The target was a DUF1905 domain-containing protein from the Microgenomates group.

Target sequence: MQKTFTFSEQIFIYPGKAAWHFVTVPTKIASEIDYYFEHAKRGWGSLRVSVLVGRTTWETSIFPNKKTKTYLLPLKAAVRTTENLVAGENCTIALTLADN

Starting nanobody, numbered sequentially along the chain: QVQLQESGGGLVQAGGSLRLSCAASGGTFSSFVMGWFRQAPGKEREFVAASIGGNLNTYYADSVRGRFTISRDNAKNTVYLEMNSLKPEDTAVYYCAADDLDSISGYSSGEADFWGQGTQVTVSS

Folding the sequences together gives this model.
Amino acid sequence: MQKTFTFSEQIFIYPGKAAWHFVTVPTKIASEIDYYFEHAKRGWGSLRVSVLVGRTTWETSIFPNKKTKTYLLPLKAAVRTTENLVAGENCTIALTLADN
Amino acid sequence: QVQLQESGGGLVQAGGSLRLSCAASGGTFSSFVMGWFRQAPGKEREFVAASIGGNLNTYYADSVRGRFTISRDNAKNTVYLEMNSLKPEDTAVYYCAADDLDSISGYSSGEADFWGQGTQVTVSS
């Protein structure tokens, strides 16, 4: 099973030495992901995703935030450079998950 | 290339505490999800705790929430698991594990890219 979710969320910097950049997968989409993909979770509780931003596609994982019932999506430095992604600005994301 | 070395395991009575350490070398510690899995005799390896990029994004298996704390010291390239209120059910080999979020390649779900050799924790009643 394969599903694509599209959303727009603000890029934020996670405090720390690496200056990690994230977007939050909103609660409604997080609930749909949980409904369809609970059995695809990695050992970490994370899910593998294919991500499209602008013209760039890459693979990474989303990580649960059980307190807020959302997921964190990391934005790696190479993609941020190519697509000119800046913290504080909104980013439109197409997130694709597949069930094996 | 990343190498992970666990230490701190041992024998402890129920209700006791242990602190596990995992020293990482060969990479940038802050770019990794790092954490702990465990495998009890006759059971599959299961998730225990993880830290994503630092101490603000941590999460735990339900069976250890409130008793175990994961933390990182980026200056020492080390991740810790503070285990309190230990139960006999916590007896297992504990494995440090990691993924480099900047260098993910194709592999099956349910696994991490890097693993330590494991450290035994035994909780007697």
């Amino acid at each position: 099973m394969q599903k694509t979710f599209t959303f727009s969320e603000q890029i934020f910097i996670y405090p720390g030495k690496a200056a990690w950049h994230f977007v939050t997968v909103p609660t409604k989409i997080a609930s749909e992901i949980d409904y369809y993909f609970e059995h695809a979770k990695r050992g970490w509780g994370s899910l593998r995703v294919s991500v499209l931003v602008g013209r760039t596609t890459w693979e990474t994982s989303i990580f649960p935030n059980k307190k807020t019932k959302t997921y964190l999506l990391p934005l790696k430095a190479a993609v941020r450079t190519t697509e000119n992604l800046v913290a504080g600005e909104n980013c439109t994301i197409a997130l694709t998950l597949a069930d094996n | 290339q990343v190498q992970l070395q666990e230490s701190g395991g041992g024998l402890v009575q129920a209700g006791g505490s242990l602190r596990l350490s995992c020293a990482a070398s060969g990479g940038t510690f802050s770019s990794f999800v790092m954490g702990w899995f465990r495998q009890a005799p006759g059971k599959e390896r299961e998730f225990v705790a993880a830290s994503i990029g630092g101490n603000l994004n941590t999460y735990y298996a339900d069976s250890v929430r409130g008793r175990f704390t994961i933390s990182r010291d980026n200056a020492k390239n080390t991740v810790y698991l503070e285990m309190n209120s230990l139960k006999p059910e916590d007896t297992a080999v504990y494995y440090c594990a990691a993924d480099d979020l900047d260098s993910i390649s194709g592999y099956s779900s349910g696994e991490a890219d890097f693993w330590g050799q494991g450290t035994q924790v035994t909780v007697s009643s």

All structures and binding outcomes here were computational predictions, and none was measured.

## Variant 1: D99→E + L101→Y

Where D99→E + L101→Y were made in CDR3, the binder's predicted affinity climbed. D99 had formed a salt bridge with target R42 and a hydrogen bond to W44. The longer glutamate kept both, added hydrogen bonds to target S46 and S61, and lay against W44 and F63. Tyrosine at 101 traded the leucine's contact with target W20 for F22, F63 and P74, a patch well suited to a ring. Either mutation could have driven the gain, and the pair became the working design.

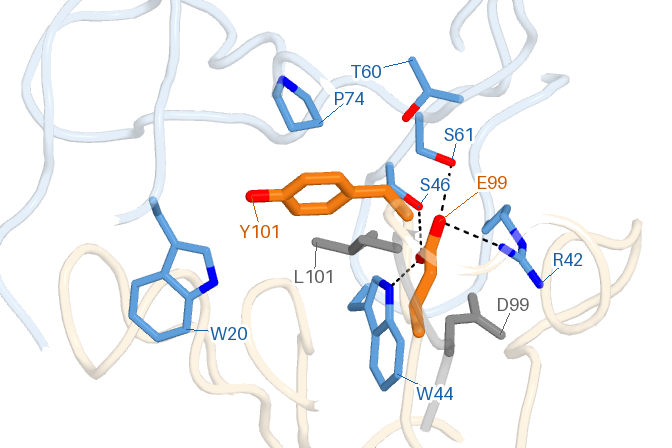
D99→E + L101→Y near target W20, R42, W44, S46, S61 and P74, with old side chains gray, new ones orange and target residues blue. Here and below, any dashes link polar atoms that lie close in one sampled model; the text counts only contacts that most of the models share.

## Variant 2: S108→Y

As for S108→Y in CDR3, the binder ended up binding worse in the prediction. The serine's backbone had hydrogen-bonded to target R48, whereas the tyrosine only grazed R42. Binder D102 gained contact with target K76, but Y101 came away from F63. The ring probably disturbed the loop without finding a surface of its own, and it was dropped.

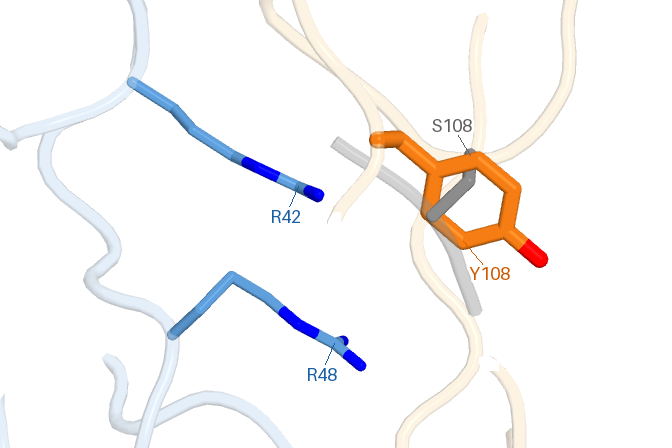
S108→Y beside target R42 and R48.

## Variant 3: G35→A + N55→D

With G35→A + N55→D, predicted binding deteriorated sharply. G35 in CDR1 had sat at the edge of target W44, and N55 in CDR2 had just brushed target Y14. The variant could not be placed reliably on the target, so there were no new contacts to explain the loss. Neither mutation was kept.

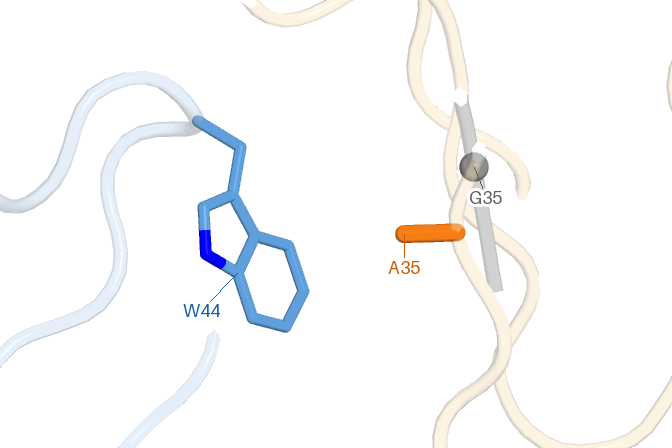
G35→A next to target W44.

## Variant 4: S31→R + N55→S

According to the prediction, S31→R + N55→S made the binder much worse at holding the target. S31 in CDR1 had made only glancing contact with target W20, as N55 had with Y14. Again the binding orientation was uncertain, and the pair was discarded. Both variants that changed N55 had lost ground, though their other mutations could have been responsible.

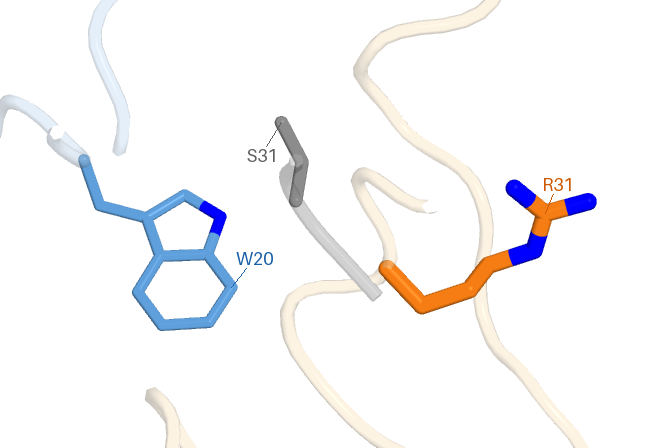
S31→R near target W20, with the variant laid onto the earlier design's pose.

## Variant 5: A98→D

A98→D, at the base of CDR3, tended to worsen modelled binding. The alanine had lightly touched target W44, while the aspartate made no consistent target contact. Next door, binder E99 lost its packing against target W44 and F63, and framework F37 left G43. New contacts from binder L56 to target F22 and from Y101 to the L75 backbone did not compensate. A charge so near the tryptophan may have unsettled the surrounding packing, and alanine stayed.

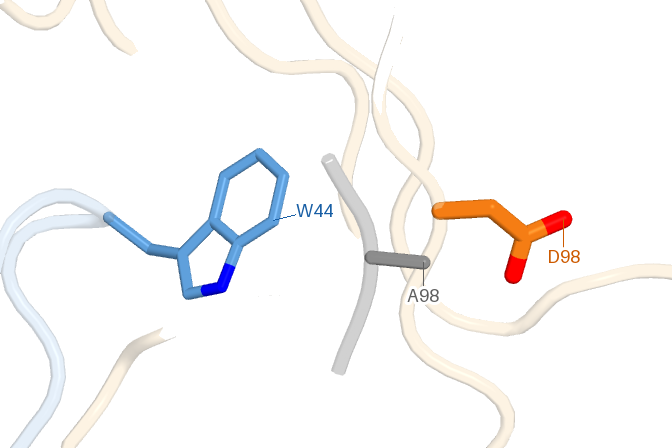
A98→D beside target W44.

## Variant 6: N55→L + Y101→N

Per the model, binding after N55→L + Y101→N moved steeply downward from the working design, and no trustworthy arrangement of the complex emerged. Binder Y101 had rested against target F22, F63 and P74, a surface that a small polar asparagine would cover poorly. That was a plausible cause, but N55, on the fringe of target Y14, had also changed. The pair was set aside.

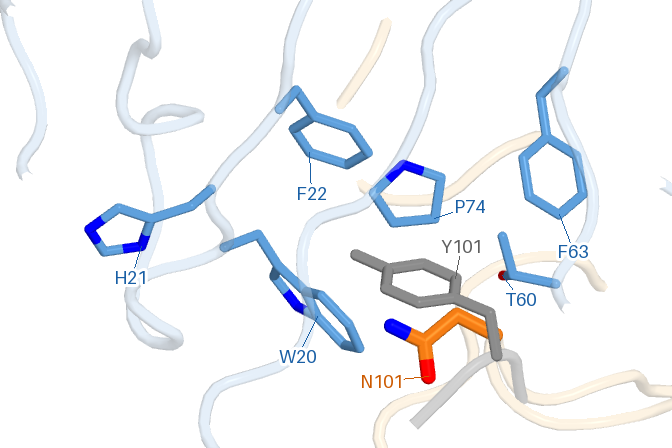
Y101→N among target W20, H21, F22, T60, F63 and P74.

## Variant 7: N57→I

Where N57→I was made in CDR2, predicted affinity climbed substantially. The asparagine had lain against target N65, yet the isoleucine barely reached L72, so its own contacts explained little. Instead, the whole binder shifted. Its Y101 backbone and D102 formed hydrogen bonds to target T60, and D102 met K76. Binder L56 and Y59 gave up contacts with target L72 and K66, respectively, and framework R65 moved away from the like-charged K66. The benefit probably came from this reseating, and the variant became the working design.

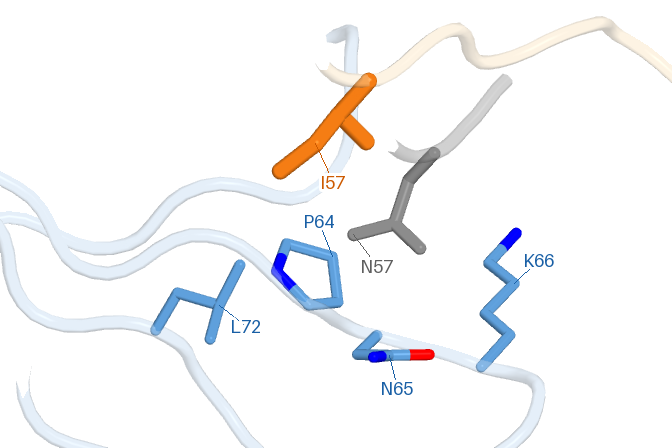
N57→I near target P64, N65, K66 and L72.

## Variant 8: I52→F

As for I52→F in CDR2, the binder was predicted to bind better. Isoleucine had contacted target F63, while phenylalanine spanned W20, F22 and F63. A larger, flat, nonpolar side chain seemed a natural fit for this aromatic cluster, and here no second mutation clouded the credit. F52 was carried forward.

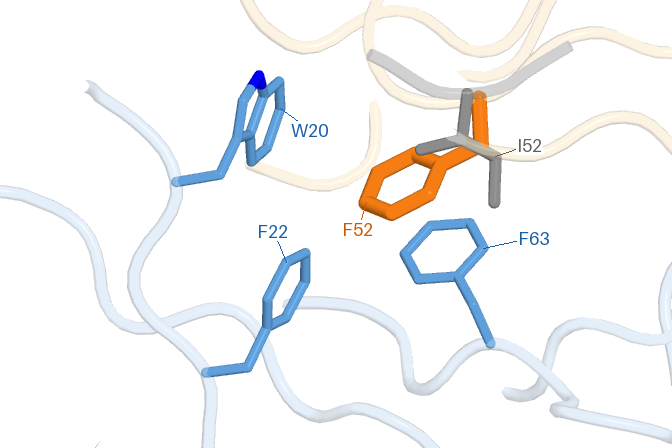
I52→F against target W20, F22 and F63.

## Variant 9: I57→F + Y107→F

After I57→F + Y107→F, computed binding deteriorated badly. In CDR2, F57 pressed against target Y14 and L72, which the isoleucine had only skimmed. In CDR3, Y107 had lacked a stable partner, whereas F107 lay across target V49, S50, T96, L97 and A98. The binder's S103 backbone lost its hydrogen bond to target R48, but the contacts hardly accounted for so large a drop. Despite the extra packing, both mutations were dropped.

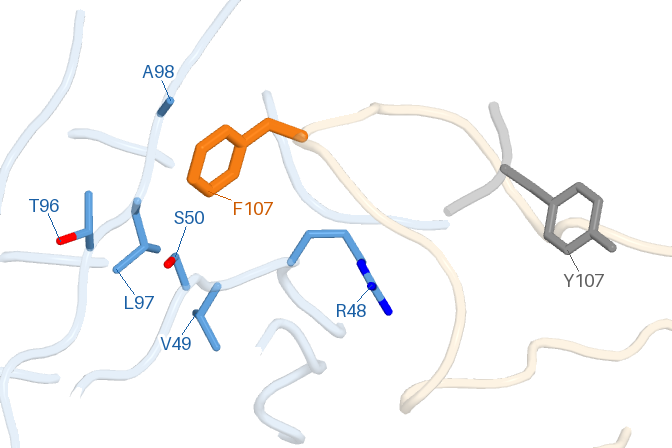
Y107→F by target R48, V49, S50, T96, L97 and A98, with the old binder laid onto the new pose.

## Variant 10: G110→R

According to the prediction, G110→R in CDR3 left the binder far worse at holding the target. Both the glycine and the arginine only grazed target R42, so the contacts offered no explanation. Placing a positive charge near that arginine, or losing glycine's backbone freedom, might have been costly. The glycine was retained.

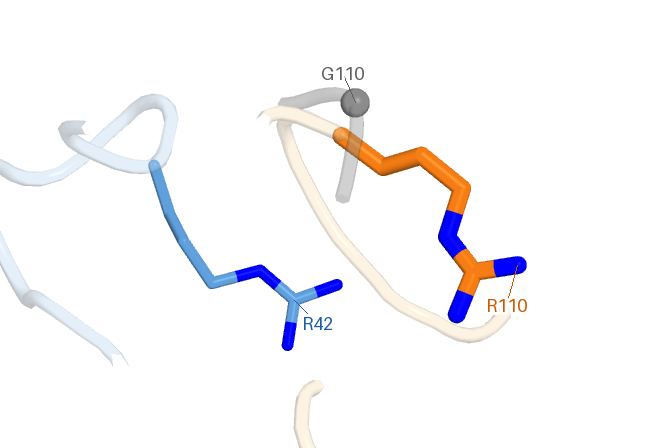
G110→R near target R42.

## Variant 11: D102→L + G110→L

The CDR3 pair D102→L + G110→L tended to worsen predicted binding. D102 had hovered near target R48, E59, T60 and K76, and its replacement leaned on K76. L110 made a backbone hydrogen bond to target R42. Removing an acid from a partly basic neighborhood could have hurt, as could replacing the glycine, which had now accompanied a loss with both a charged and a neutral substitute. The working design was unchanged.

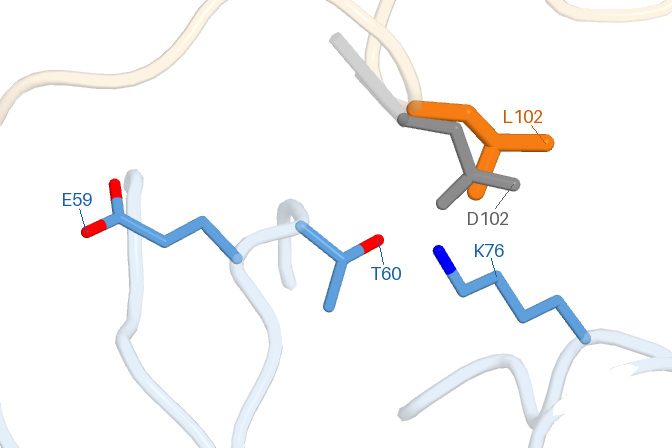
D102→L near target E59, T60 and K76.

## Variant 12: G35→V + I104→K

Per the model, G35→V + I104→K sent binding sharply downward. V35 in CDR1 made fuller contact with target W44, as did binder Y59, but binder A97 lost that tryptophan. The backbone hydrogen bond from binder E111 to target G43 also went, along with L56's contact with F22. In CDR3, K104 merely approached target R48 and E59, forming no salt bridge. Crowding around W44 was a reasonable suspect, though the lysine could not be cleared. Neither was kept.

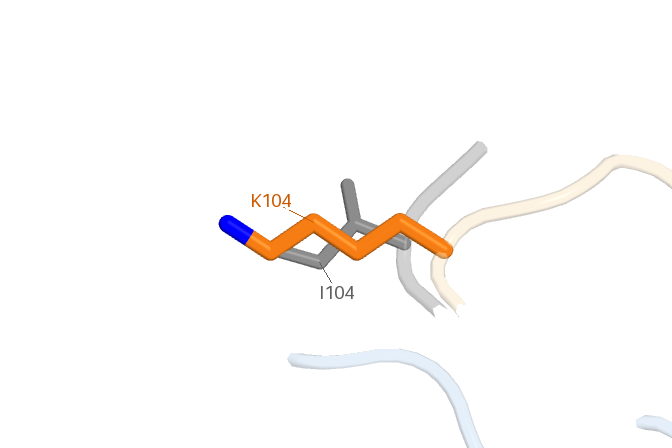
I104→K, with no target residue close enough to be drawn.

## Variant 13: S108→A

Where S108→A was made, predicted affinity was essentially preserved. Serine had brushed target R42, and alanine brushed R42 and R48. A backbone hydrogen bond to R48 passed from binder S103 to I104, and Y101 lost its bond to target T60. Given the earlier tyrosine result, small size seemed to matter more here than the hydroxyl. With nothing gained, serine stayed.

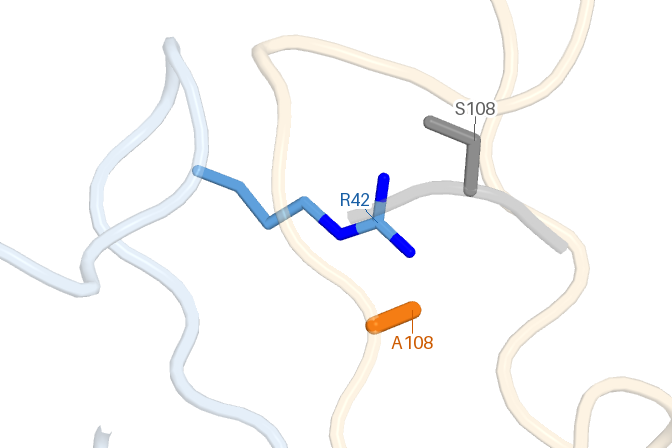
S108→A near target R42, with the old binder laid onto the new pose.

## Variant 14: I104→N

As for I104→N, the binder was expected to bind about as well as before. Both side chains scarcely reached target E59, and the backbone hydrogen bond from binder Y101 to target T60 disappeared at little apparent cost. This tolerance pointed tentatively toward G35→V as the problem in variant 12, although lysine need not behave like asparagine. Isoleucine remained.

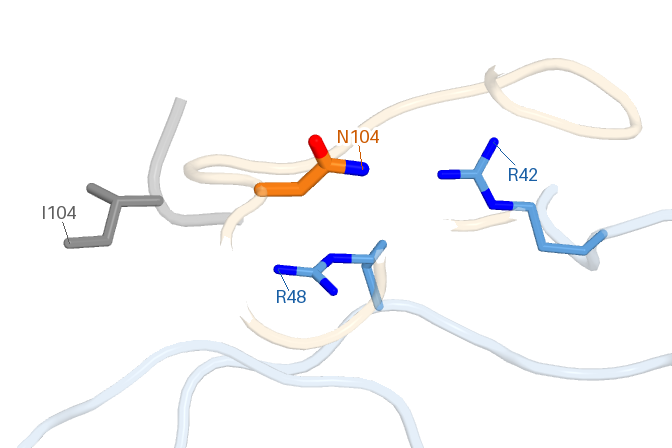
I104→N with target R42 and R48, the old binder laid onto the new pose.

## Variant 15: F52→I + D113→A

With F52→I + D113→A, modelled binding deteriorated severely. Isoleucine at 52 kept target W20 and F63 but lost F22, while alanine at 113 in CDR3 removed a salt bridge to target R42. The binder shifted: I57 met target L72, L56 left W20, and E99 lost its packing against R42 and its hydrogen bond to S46. Variant 8 had already favored phenylalanine at 52, and losing the salt bridge plausibly added to the damage. Both mutations were rejected.

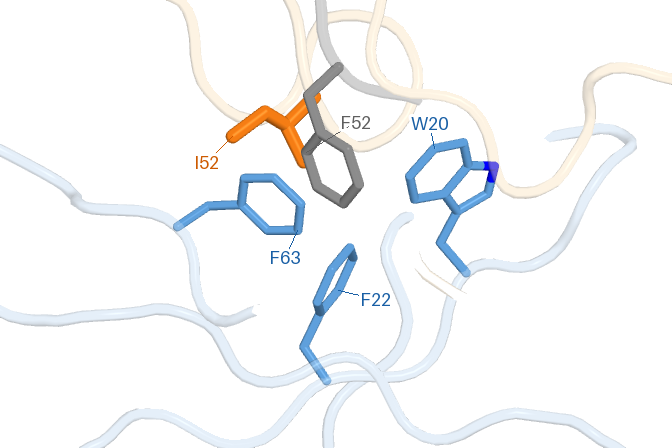
F52→I against target W20, F22 and F63.

## Variant 16: G35→Y + G53→V

According to the prediction, G35→Y + G53→V made the binder much poorer at holding the target. Where the glycines had been marginal, Y35 in CDR1 met target W44, and V53 in CDR2 met Y14, W20 and F22. The binder moved, gaining a salt bridge from E99 to target R48, among other contacts. However, its V33, F37 and L56 came off target W44, G43 and W20, respectively. The added bulk seemed to displace existing packing, and both glycines stayed.

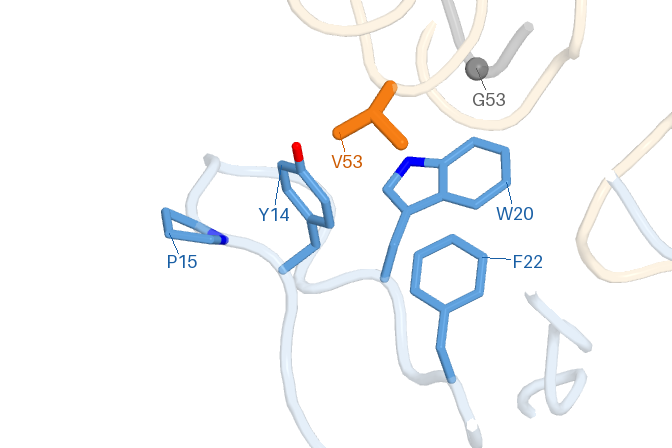
G53→V among target Y14, P15, W20 and F22.

## Variant 17: G106→L + E111→Q

G106→L + E111→Q in CDR3 tended to improve predicted binding. G106 had barely reached target R48, whereas leucine settled against R48, V49 and A98. Nearby, binder I104 now rested on target R48, E59 and T60. Q111 kept the glutamate's packing and backbone hydrogen bond with target G43. These gains apparently outweighed binder A97's lost contact with target W44 and E99's lost hydrogen bonds to W44 and S46. Leucine covering the strand surface was the more visible change, but neutralizing 111 could also have helped. Both were carried forward.

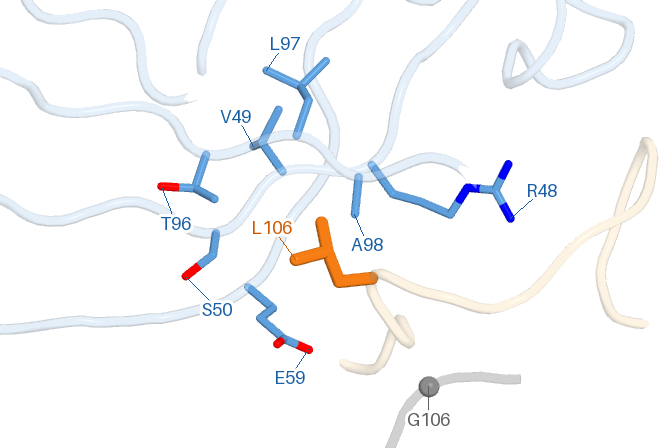
G106→L against target R48, V49, S50, E59, L97 and A98, with the old binder laid onto the new pose.

## Variant 18: F52→Y + D102→Y

Per the model, binding after F52→Y + D102→Y moved downward. Y52 kept target F22 and F63 but lost W20. Y102 exchanged a salt bridge with target K76 for packing against T60, P74 and K76, plus a hydrogen bond to the K76 backbone. Binder Y101 and L106 gained contacts, while I104 left target E59 and S108 lost a hydrogen bond to R48. Either the hydroxyl in the aromatic cluster or the missing charge pair could have been responsible, and neither mutation was kept.

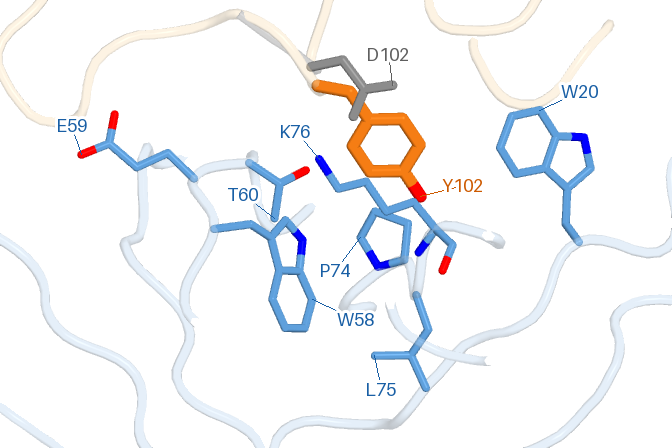
D102→Y near target E59, T60, P74, L75 and K76.

## What the target wants

The best design was variant 17, carrying I52→F + N57→I + D99→E + L101→Y + G106→L + E111→Q. It was predicted to bind far better than the start, with a confidently modelled interface.

Final sequence: QVQLQESGGGLVQAGGSLRLSCAASGGTFSSFVMGWFRQAPGKEREFVAASFGGNLITYYADSVRGRFTISRDNAKNTVYLEMNSLKPEDTAVYYCAAEDYDSISLYSSGQADFWGQGTQVTVSS

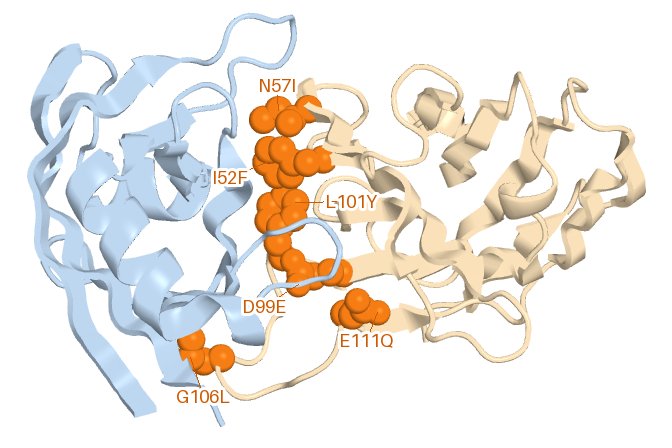
The final complex, with the target pale blue, the binder pale orange and side chains that differ from the start as orange spheres.

The predictions favored nonpolar coverage of two aromatic sites. Target W44 was surrounded by binder V33, F37, F47, A50, Y59 and A112, with Q111 holding the adjacent G43 through its backbone. Target Y14, W20, F22 and F63 were covered by binder F52, L56, I57 and Y101. The clearest individual preferences were for phenylalanine at 52 and isoleucine at 57. Binder L106 and I104 extended the interface around target R48, although 104 had tolerated asparagine before L106 arrived.

The favored design also met basic residues with acids: binder E99 and D113 paired with target R42, and D102 with K76. Variants that removed the charge at 102 or 113 fared worse, though always alongside a second mutation.

The predictions argued against aspartate at binder position 98, a large ring at 108 and arginine at 110. They also favored leaving G35 and N55 alone, with the caveat that neither was ever changed by itself. Extra contacts were no guarantee of better predicted binding, particularly when added bulk came at the expense of the packing around target W44.